Recognizing a polar helical surface on CutA

A helical surface lined with lysines, histidines and small polar side chains poses a problem for any partner: there is little hydrocarbon to bury, and each polar group stripped of water needs compensation. This was the problem set for a 74-residue minibinder by CutA, a bacterial divalent-cation tolerance protein. All structures and effects on binding described here were computed, and none was tested by experiment.

Target sequence: MKIYLFLSTAGSEREGKKIARHLVEEGLAACVNIVPRISSFFFWEGKLAQEKEVLILGKAEGKKLNKIKGHIQSMHSYSLPEILFFKVDGGEKRYLRWVARKGGGKVQKRG

Starting binder: GVDYDREAERVIEKYGVTDPEKIRKLRAFARRFRESAEENGDNWTEEQVEEHLAVHLKYQLGVKIARLPFSNNR

The predicted pose of the binder on its target:
Amino acid sequence: MKIYLFLSTAGSEREGKKIARHLVEEGLAACVNIVPRISSFFFWEGKLAQEKEVLILGKAEGKKLNKIKGHIQSMHSYSLPEILFFKVDGGEKRYLRWVARKGGGKVQKRG
Amino acid sequence: GVDYDREAERVIEKYGVTDPEKIRKLRAFARRFRESAEENGDNWTEEQVEEHLAVHLKYQLGVKIARLPFSNNR
């Protein structure tokens, strides 16, 4: 059983919520959090950009990560969206089993 | 391999996309998605490529799609 966090960003809360809803409804992610109003700093075309974005943080079983990546790429307004994976080395075991075994809806609450 | 250009044309026909701008954007996405898959070593099936193109139509190009293809394959 391998559990991962995945991280992405979106240019608006509306877009972030659409991505989150879709991933959970399709059973790809067990849970997705949206952190609104982050500030992103980066160089773009030789200039320092500062953008208001939202953070997308999700929890999923490792075998679903490639599909999650493809769906975010397909849904995203950015041509090169930020999509990062972080392996979870440990945590409360019943929660981790819930993430692995409950890919959607109310069934996830009975792990 | 999977022919992403052919899958884009299949998806255009399947969902009745007639807006030239949406057609152009879907074709461009299909090429970008192929390039990403090659870079990452992704081996998407024809069905998965079709699914991703339909997702793009629905969420980025505003095409109304009631049910995405293969959504019940859990």

The binder laid its second and third helices, and the loop between them, along target residues Asn66 to Ser79. Each variant was made from the best design so far, called the incumbent, and compared with it.

The first mutation, W44Y, replaced a loop tryptophan that rested on the target's Asn66 and Gly70. Its predicted effect on binding was neutral, and the starting design remained the incumbent. Tyrosine left Gly70 but hydrogen-bonded to the Asn66 backbone, perhaps an even trade of packing for a polar contact.

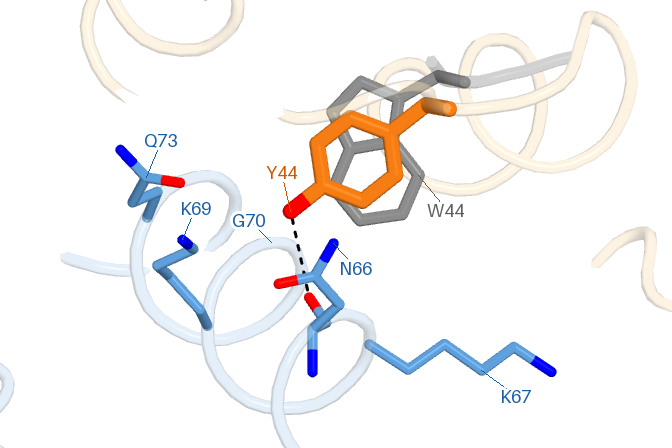
W44Y is shown with the old side chain in gray, the new in orange, and target residues, including Asn66 and Gly70, in blue. The close-ups each come from a single predicted structure, whose polar contacts are dashed; only those that persist from model to model count as bonds in the text.

N73S shortened an asparagine in the binder's tail that only grazed the target's Lys67. Modelling placed this variant level with the incumbent, which stayed. Serine made no lasting contact, so little seemed to depend on this side chain.

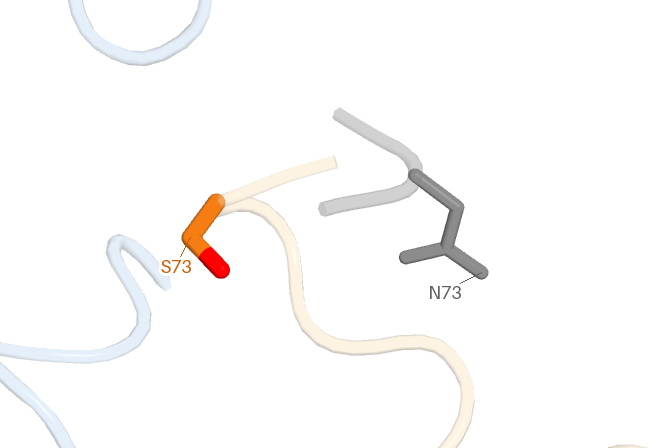
N73S is shown with the old binder superimposed on the new pose and no target residue near enough to draw.

H52F altered a third-helix histidine that lay against the target's Gly70 and His71 and hydrogen-bonded through its backbone to Ser74. The predicted interaction was strengthened, and the variant became the incumbent. Phenylalanine covered the same two residues. Glycine leaves a helix surface exposed, and a nonpolar ring may have covered it at a lower cost in desolvation than imidazole.

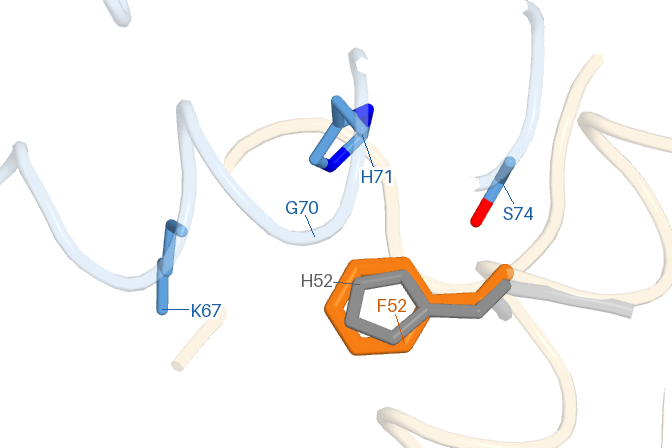
H52F is shown beside target Lys67, Gly70, His71 and Ser74.

The next variant combined the reversion F52H, at the ring over Gly70 and His71, with Q60H. The binder's Gln60 had hydrogen-bonded to the target's Met75 backbone and packed against Met75, His76 and Ser77. The predicted effect was a large reduction in binding, and both mutations were dropped. His52 resumed its original contacts, while His60 reached only Ser77. Losing the glutamine's hold on the end of the target helix probably compounded the cost of the reversion.

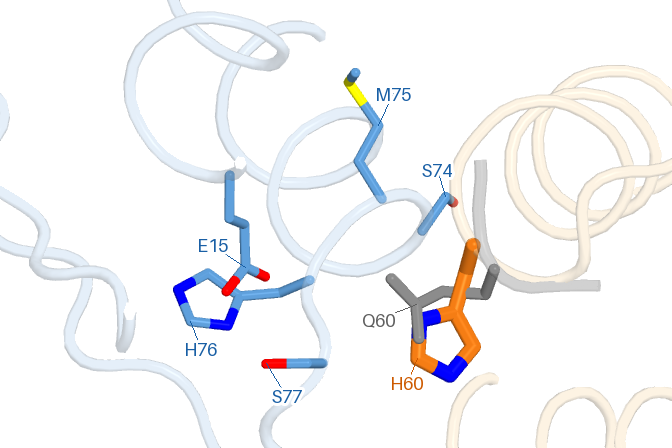
Q60H is shown near target Met75, His76 and Ser77.

F33Y and D42S were made together. The binder's Phe33 had packed on Gly70 and Gln73, while its Asp42 had a hydrogen bond to Asn66 and a salt bridge to Lys69. The prediction fell far below the incumbent. No reliable pose emerged, so neither the added hydroxyl nor the lost charge could be singled out.

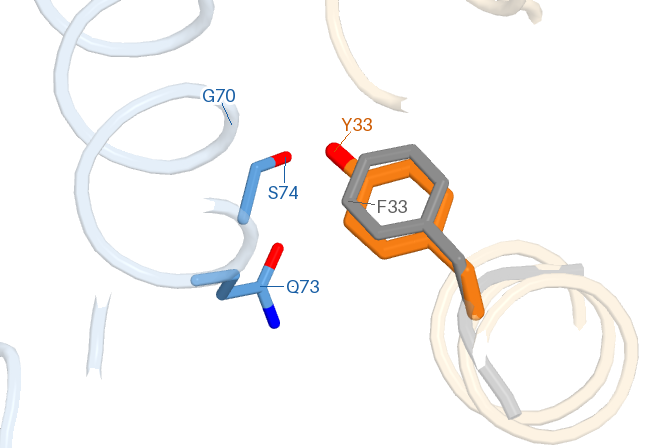
F33Y is shown near target Gly70, Gln73 and Ser74.

H56Q replaced a histidine hydrogen-bonded to the target's Ser74 backbone, and the accompanying N72R changed a tail residue with no stable contact. With both made, the modelled interaction was undermined. Gln56 touched Ser74 without the hydrogen bond, and Arg72 lay against Glu26 and Gly27. The missing bond was a plausible cause, though it was not isolated.

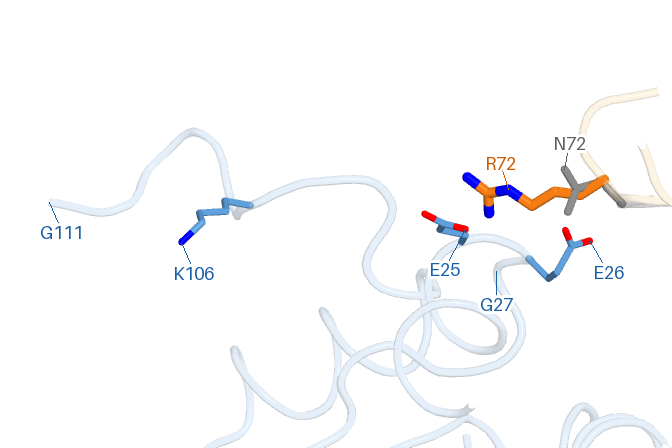
N72R is shown near target Glu25, Glu26 and Gly27.

Q48D put a negative charge on the third helix, where glutamine had merely brushed the target's Lys67. The predicted effect was an improvement, and this variant took over as incumbent. Asp48 formed a salt bridge with Lys67, as did the binder's Glu51, which no longer sat close to the like-charged Glu26. Better charge complementarity was the likely explanation.

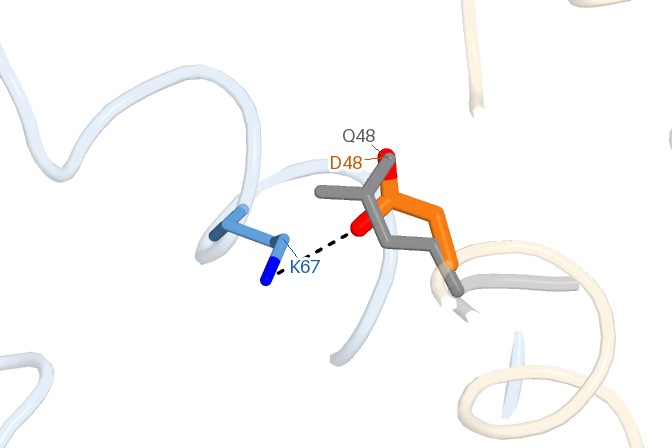
Q48D is shown with target Lys67.

F52E exchanged the ring, now touching Lys67, Gly70 and His71, for a carboxylate. Modelling ranked it below the incumbent. Glutamate hydrogen-bonded to the target's His71 and Ser74, but those bonds may not have repaid the cost of partly burying a charge. The binder's Glu51 also returned to the vicinity of Glu26.

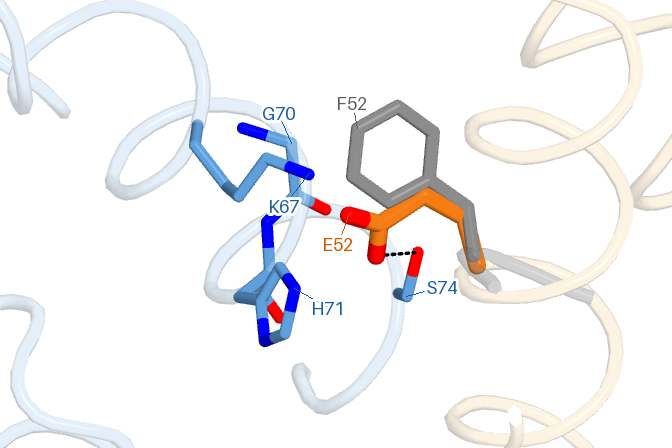
F52E is shown among target Lys67, Gly70, His71 and Ser74.

N40L changed a second-helix asparagine that made only glancing contact with the target's Lys69. The predicted interaction was severely undermined. Leucine scarcely reached Gln73, while the binder's Phe33 lost Gly70 and its Trp44 lost Lys67. Asparagine often suits the end of a helix, so it may have shaped the adjoining loop; its own contacts did not explain so large a loss.

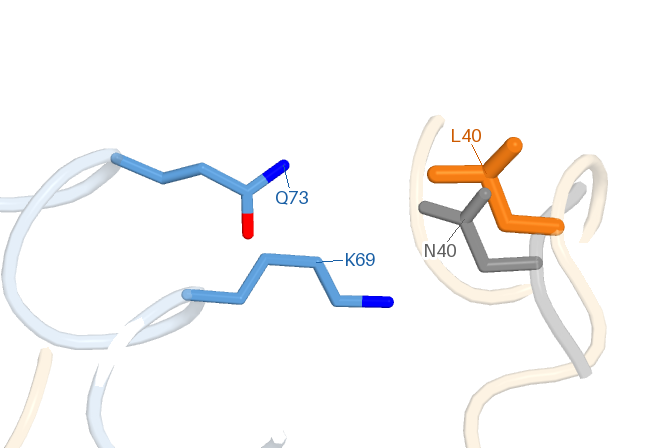
N40L is shown near target Lys69 and Gln73.

H56Q returned alongside R74K. His56 had packed on the target's Ser74 and bonded to its backbone, and the binder's Arg74 had sat near the like-charged Lys67. The expected effect was a reduction in binding. Gln56 only skimmed Ser74 and Met75, and Lys74 lay loosely by Glu25, Glu26 and Gly105. Both H56Q variants had thus lost the same bond and declined, which implicated this position without proving the case.

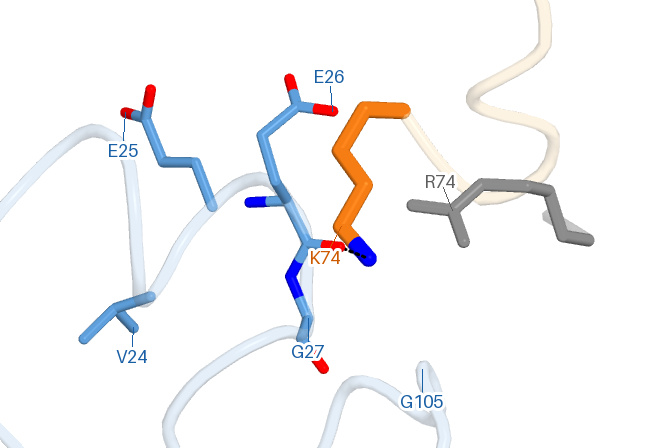
R74K is shown near target Glu25, Glu26 and Gly105, with the old binder superimposed on the new pose.

N40A and N72H replaced two binder asparagines, the first marginally touching Lys69 and the second without a steady partner. The pair was predicted to fall below the incumbent. Ala40 held no contact, and His72 packed on Leu28 and Lys67. Phe33 and Trp44 lost the same contacts as with N40L, and the binder's Ser36 lost its hydrogen bond to Gln73, again suggesting a structural role for Asn40.

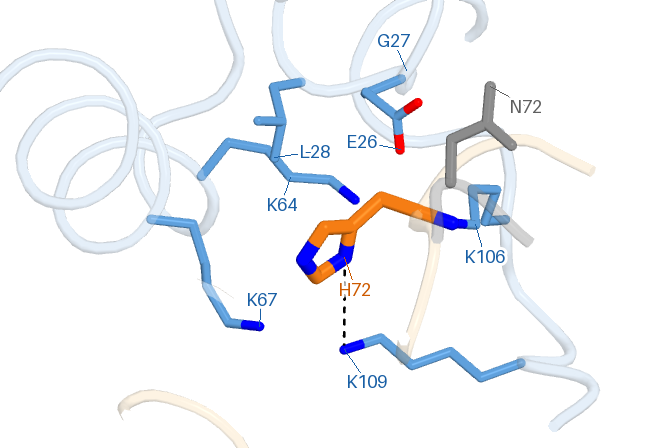
N72H is shown near target Glu26, Leu28 and Lys67.

E51V removed a glutamate that formed a salt bridge with the target's Lys67 and both bonded to and packed on His71. The modelled interaction was nevertheless preserved, and the incumbent stayed. Valine hardly touched His71. The glutamate's polar contacts may have been worth little more than the water they displaced.

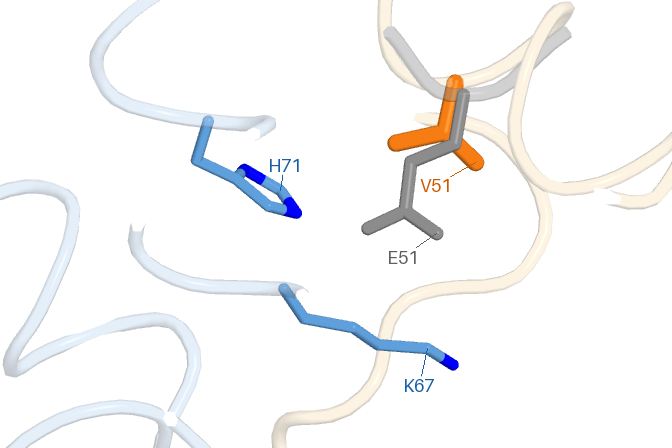
E51V is shown with target Lys67 and His71.

F52N and V55L changed neighbors on the third helix. Phe52 had covered Lys67, Gly70 and His71, and Val55 had packed on Ser74 and Met75. Their joint predicted effect was an improvement, giving a new incumbent. Asn52 hydrogen-bonded to Ser74 and the His71 backbone, Leu55 extended its packing to His71, and the binder's Trp44 regained Gly70, although its Tyr59 shifted from His22 to Lys18. A neutral amide could plausibly supply hydrogen bonds without glutamate's charge penalty while leucine supplied nonpolar cover, but the credit could not be divided.

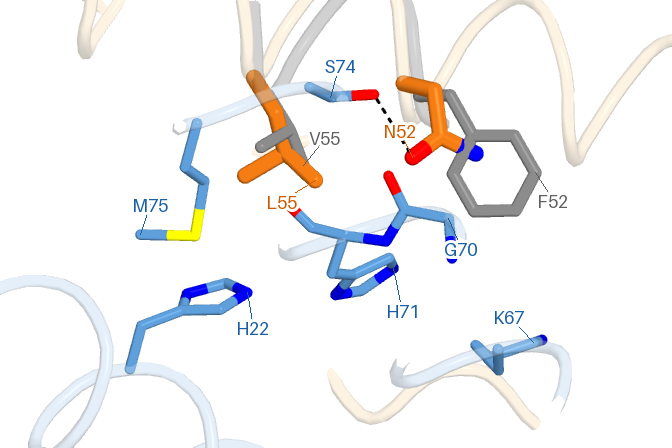
F52N and V55L are shown with target Gly70, His71, Ser74 and Met75.

S36D and E51L each replaced a hydrogen-bonding residue: Ser36 had engaged the target's Gln73, and Glu51 its His71. Modelling placed the variant far below the incumbent. Asp36 made only faint contact with Gln73, Leu51 packed on His71 without the bond, and the binder's Phe33 lost Gly70. Since valine had earlier been tolerated at position 51, suspicion fell on the aspartate, though it was never tried alone.

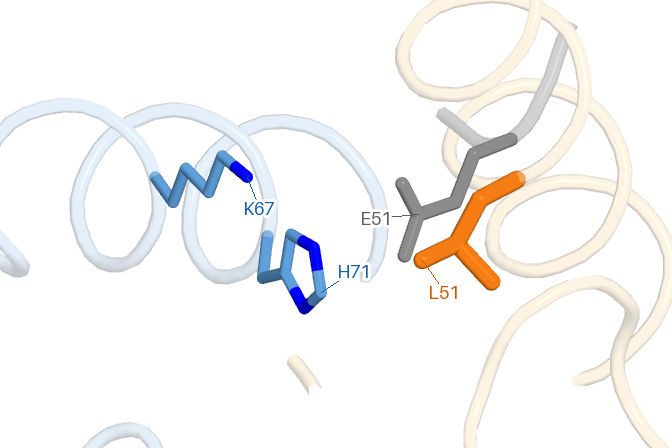
E51L is shown with target Lys67 and His71.

D42N neutralized the loop aspartate that engaged the target's Asn66 and Lys69. Once it was made, the predicted interaction was weakened. Asparagine hydrogen-bonded to Lys69 but lost the salt bridge and the bond to Asn66. Because the two side chains are nearly identical in shape, the charge was probably what mattered.

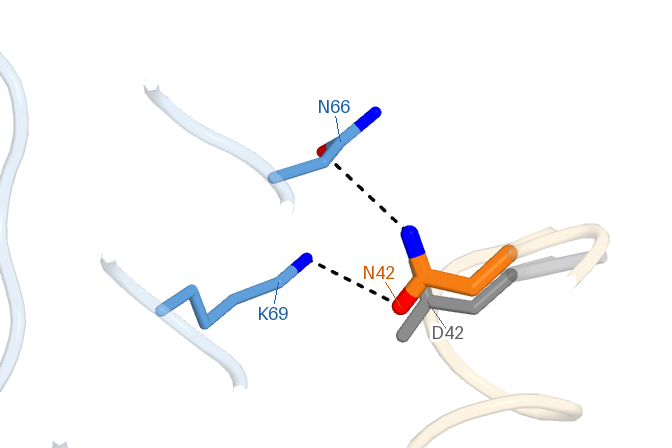
D42N is shown with target Asn66 and Lys69.

F29V and Y59I replaced two binder rings, Phe29 on Gln73 and Ser74, and Tyr59 on Lys18 and Met75. The predicted effect was a large reduction in binding. Val29 lost steady contact altogether, whereas Ile59 kept both partners. The binder's Phe33 moved from Gly70 to Ser74, and its Asn52 lost the bond to His71. A gap at position 29 may have unsettled the interface, though a contribution from Y59I was not excluded.

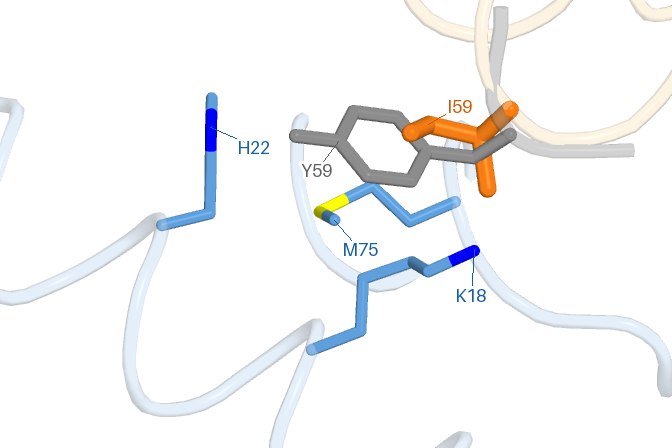
Y59I is shown near target Lys18, His22 and Met75.

W44Y was then tried in the current incumbent, whose tryptophan rested on Asn66, Lys67 and Gly70. The prediction placed it level with the incumbent, and tryptophan was retained. Tyrosine packed on Asn66 and hydrogen-bonded to the backbones of Asn66 and Gly70, while the binder's Asp42 lost its bond to Asn66. Gains and losses again appeared to cancel.

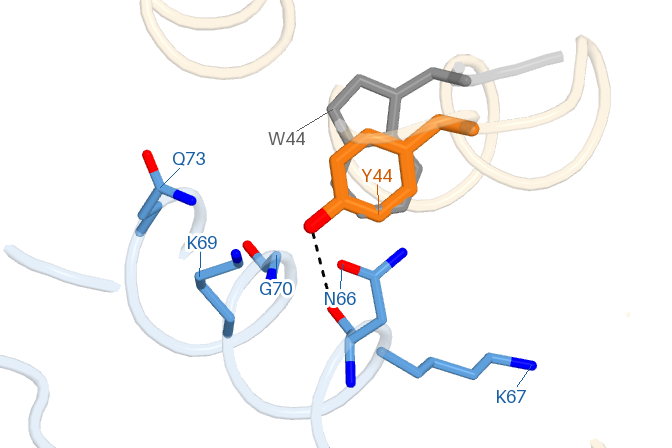
W44Y is shown near target Asn66, Lys67 and Gly70.

The best design overall differed from the start by Q48D, H52N and V55L. It had a confidently modelled interface and was predicted to bind far better, although the Asp48 salt bridge was not among its final contacts.

Final binder: GVDYDREAERVIEKYGVTDPEKIRKLRAFARRFRESAEENGDNWTEEDVEENLALHLKYQLGVKIARLPFSNNR

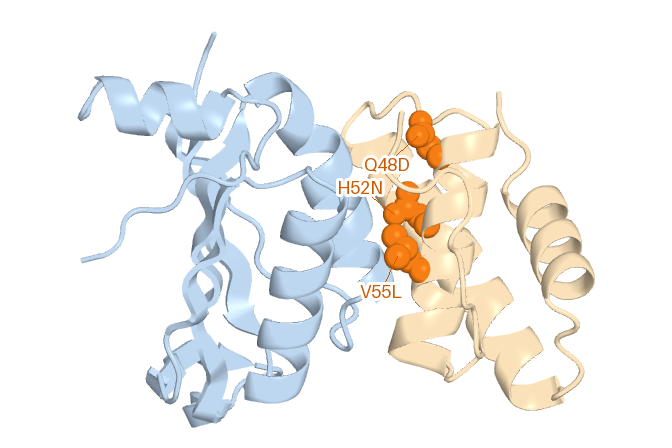
The final complex is shown with the target in pale blue, the binder in pale orange, and side chains that differ from the start as orange spheres.

The predictions favored a binder that covered the target helix from Asn66 to Met75 with large side chains: Phe29 over Gln73 and Ser74, Phe33 over Gly70, tryptophan or tyrosine at position 44 over Asn66, and Tyr59 against Met75. At the center they favored Asn52 together with Leu55, or phenylalanine at 52 when valine occupied 55. Uncharged hydrogen-bonding groups appeared to suit the rest, with Ser36 meeting Gln73 and His56 and Gln60 meeting the backbones of Ser74 and Met75, though the evidence for these came from paired mutations.

Negative charge was favored where it faced a target lysine, at binder positions 42 and 48, but disfavored at 52 and possibly 36. Position 51 accepted valine and position 73 serine. The predictions argued against neutralizing Asp42, shrinking the rings at 29 and 59 together, or replacing Asn40, which seemed to support the interface while scarcely touching the target.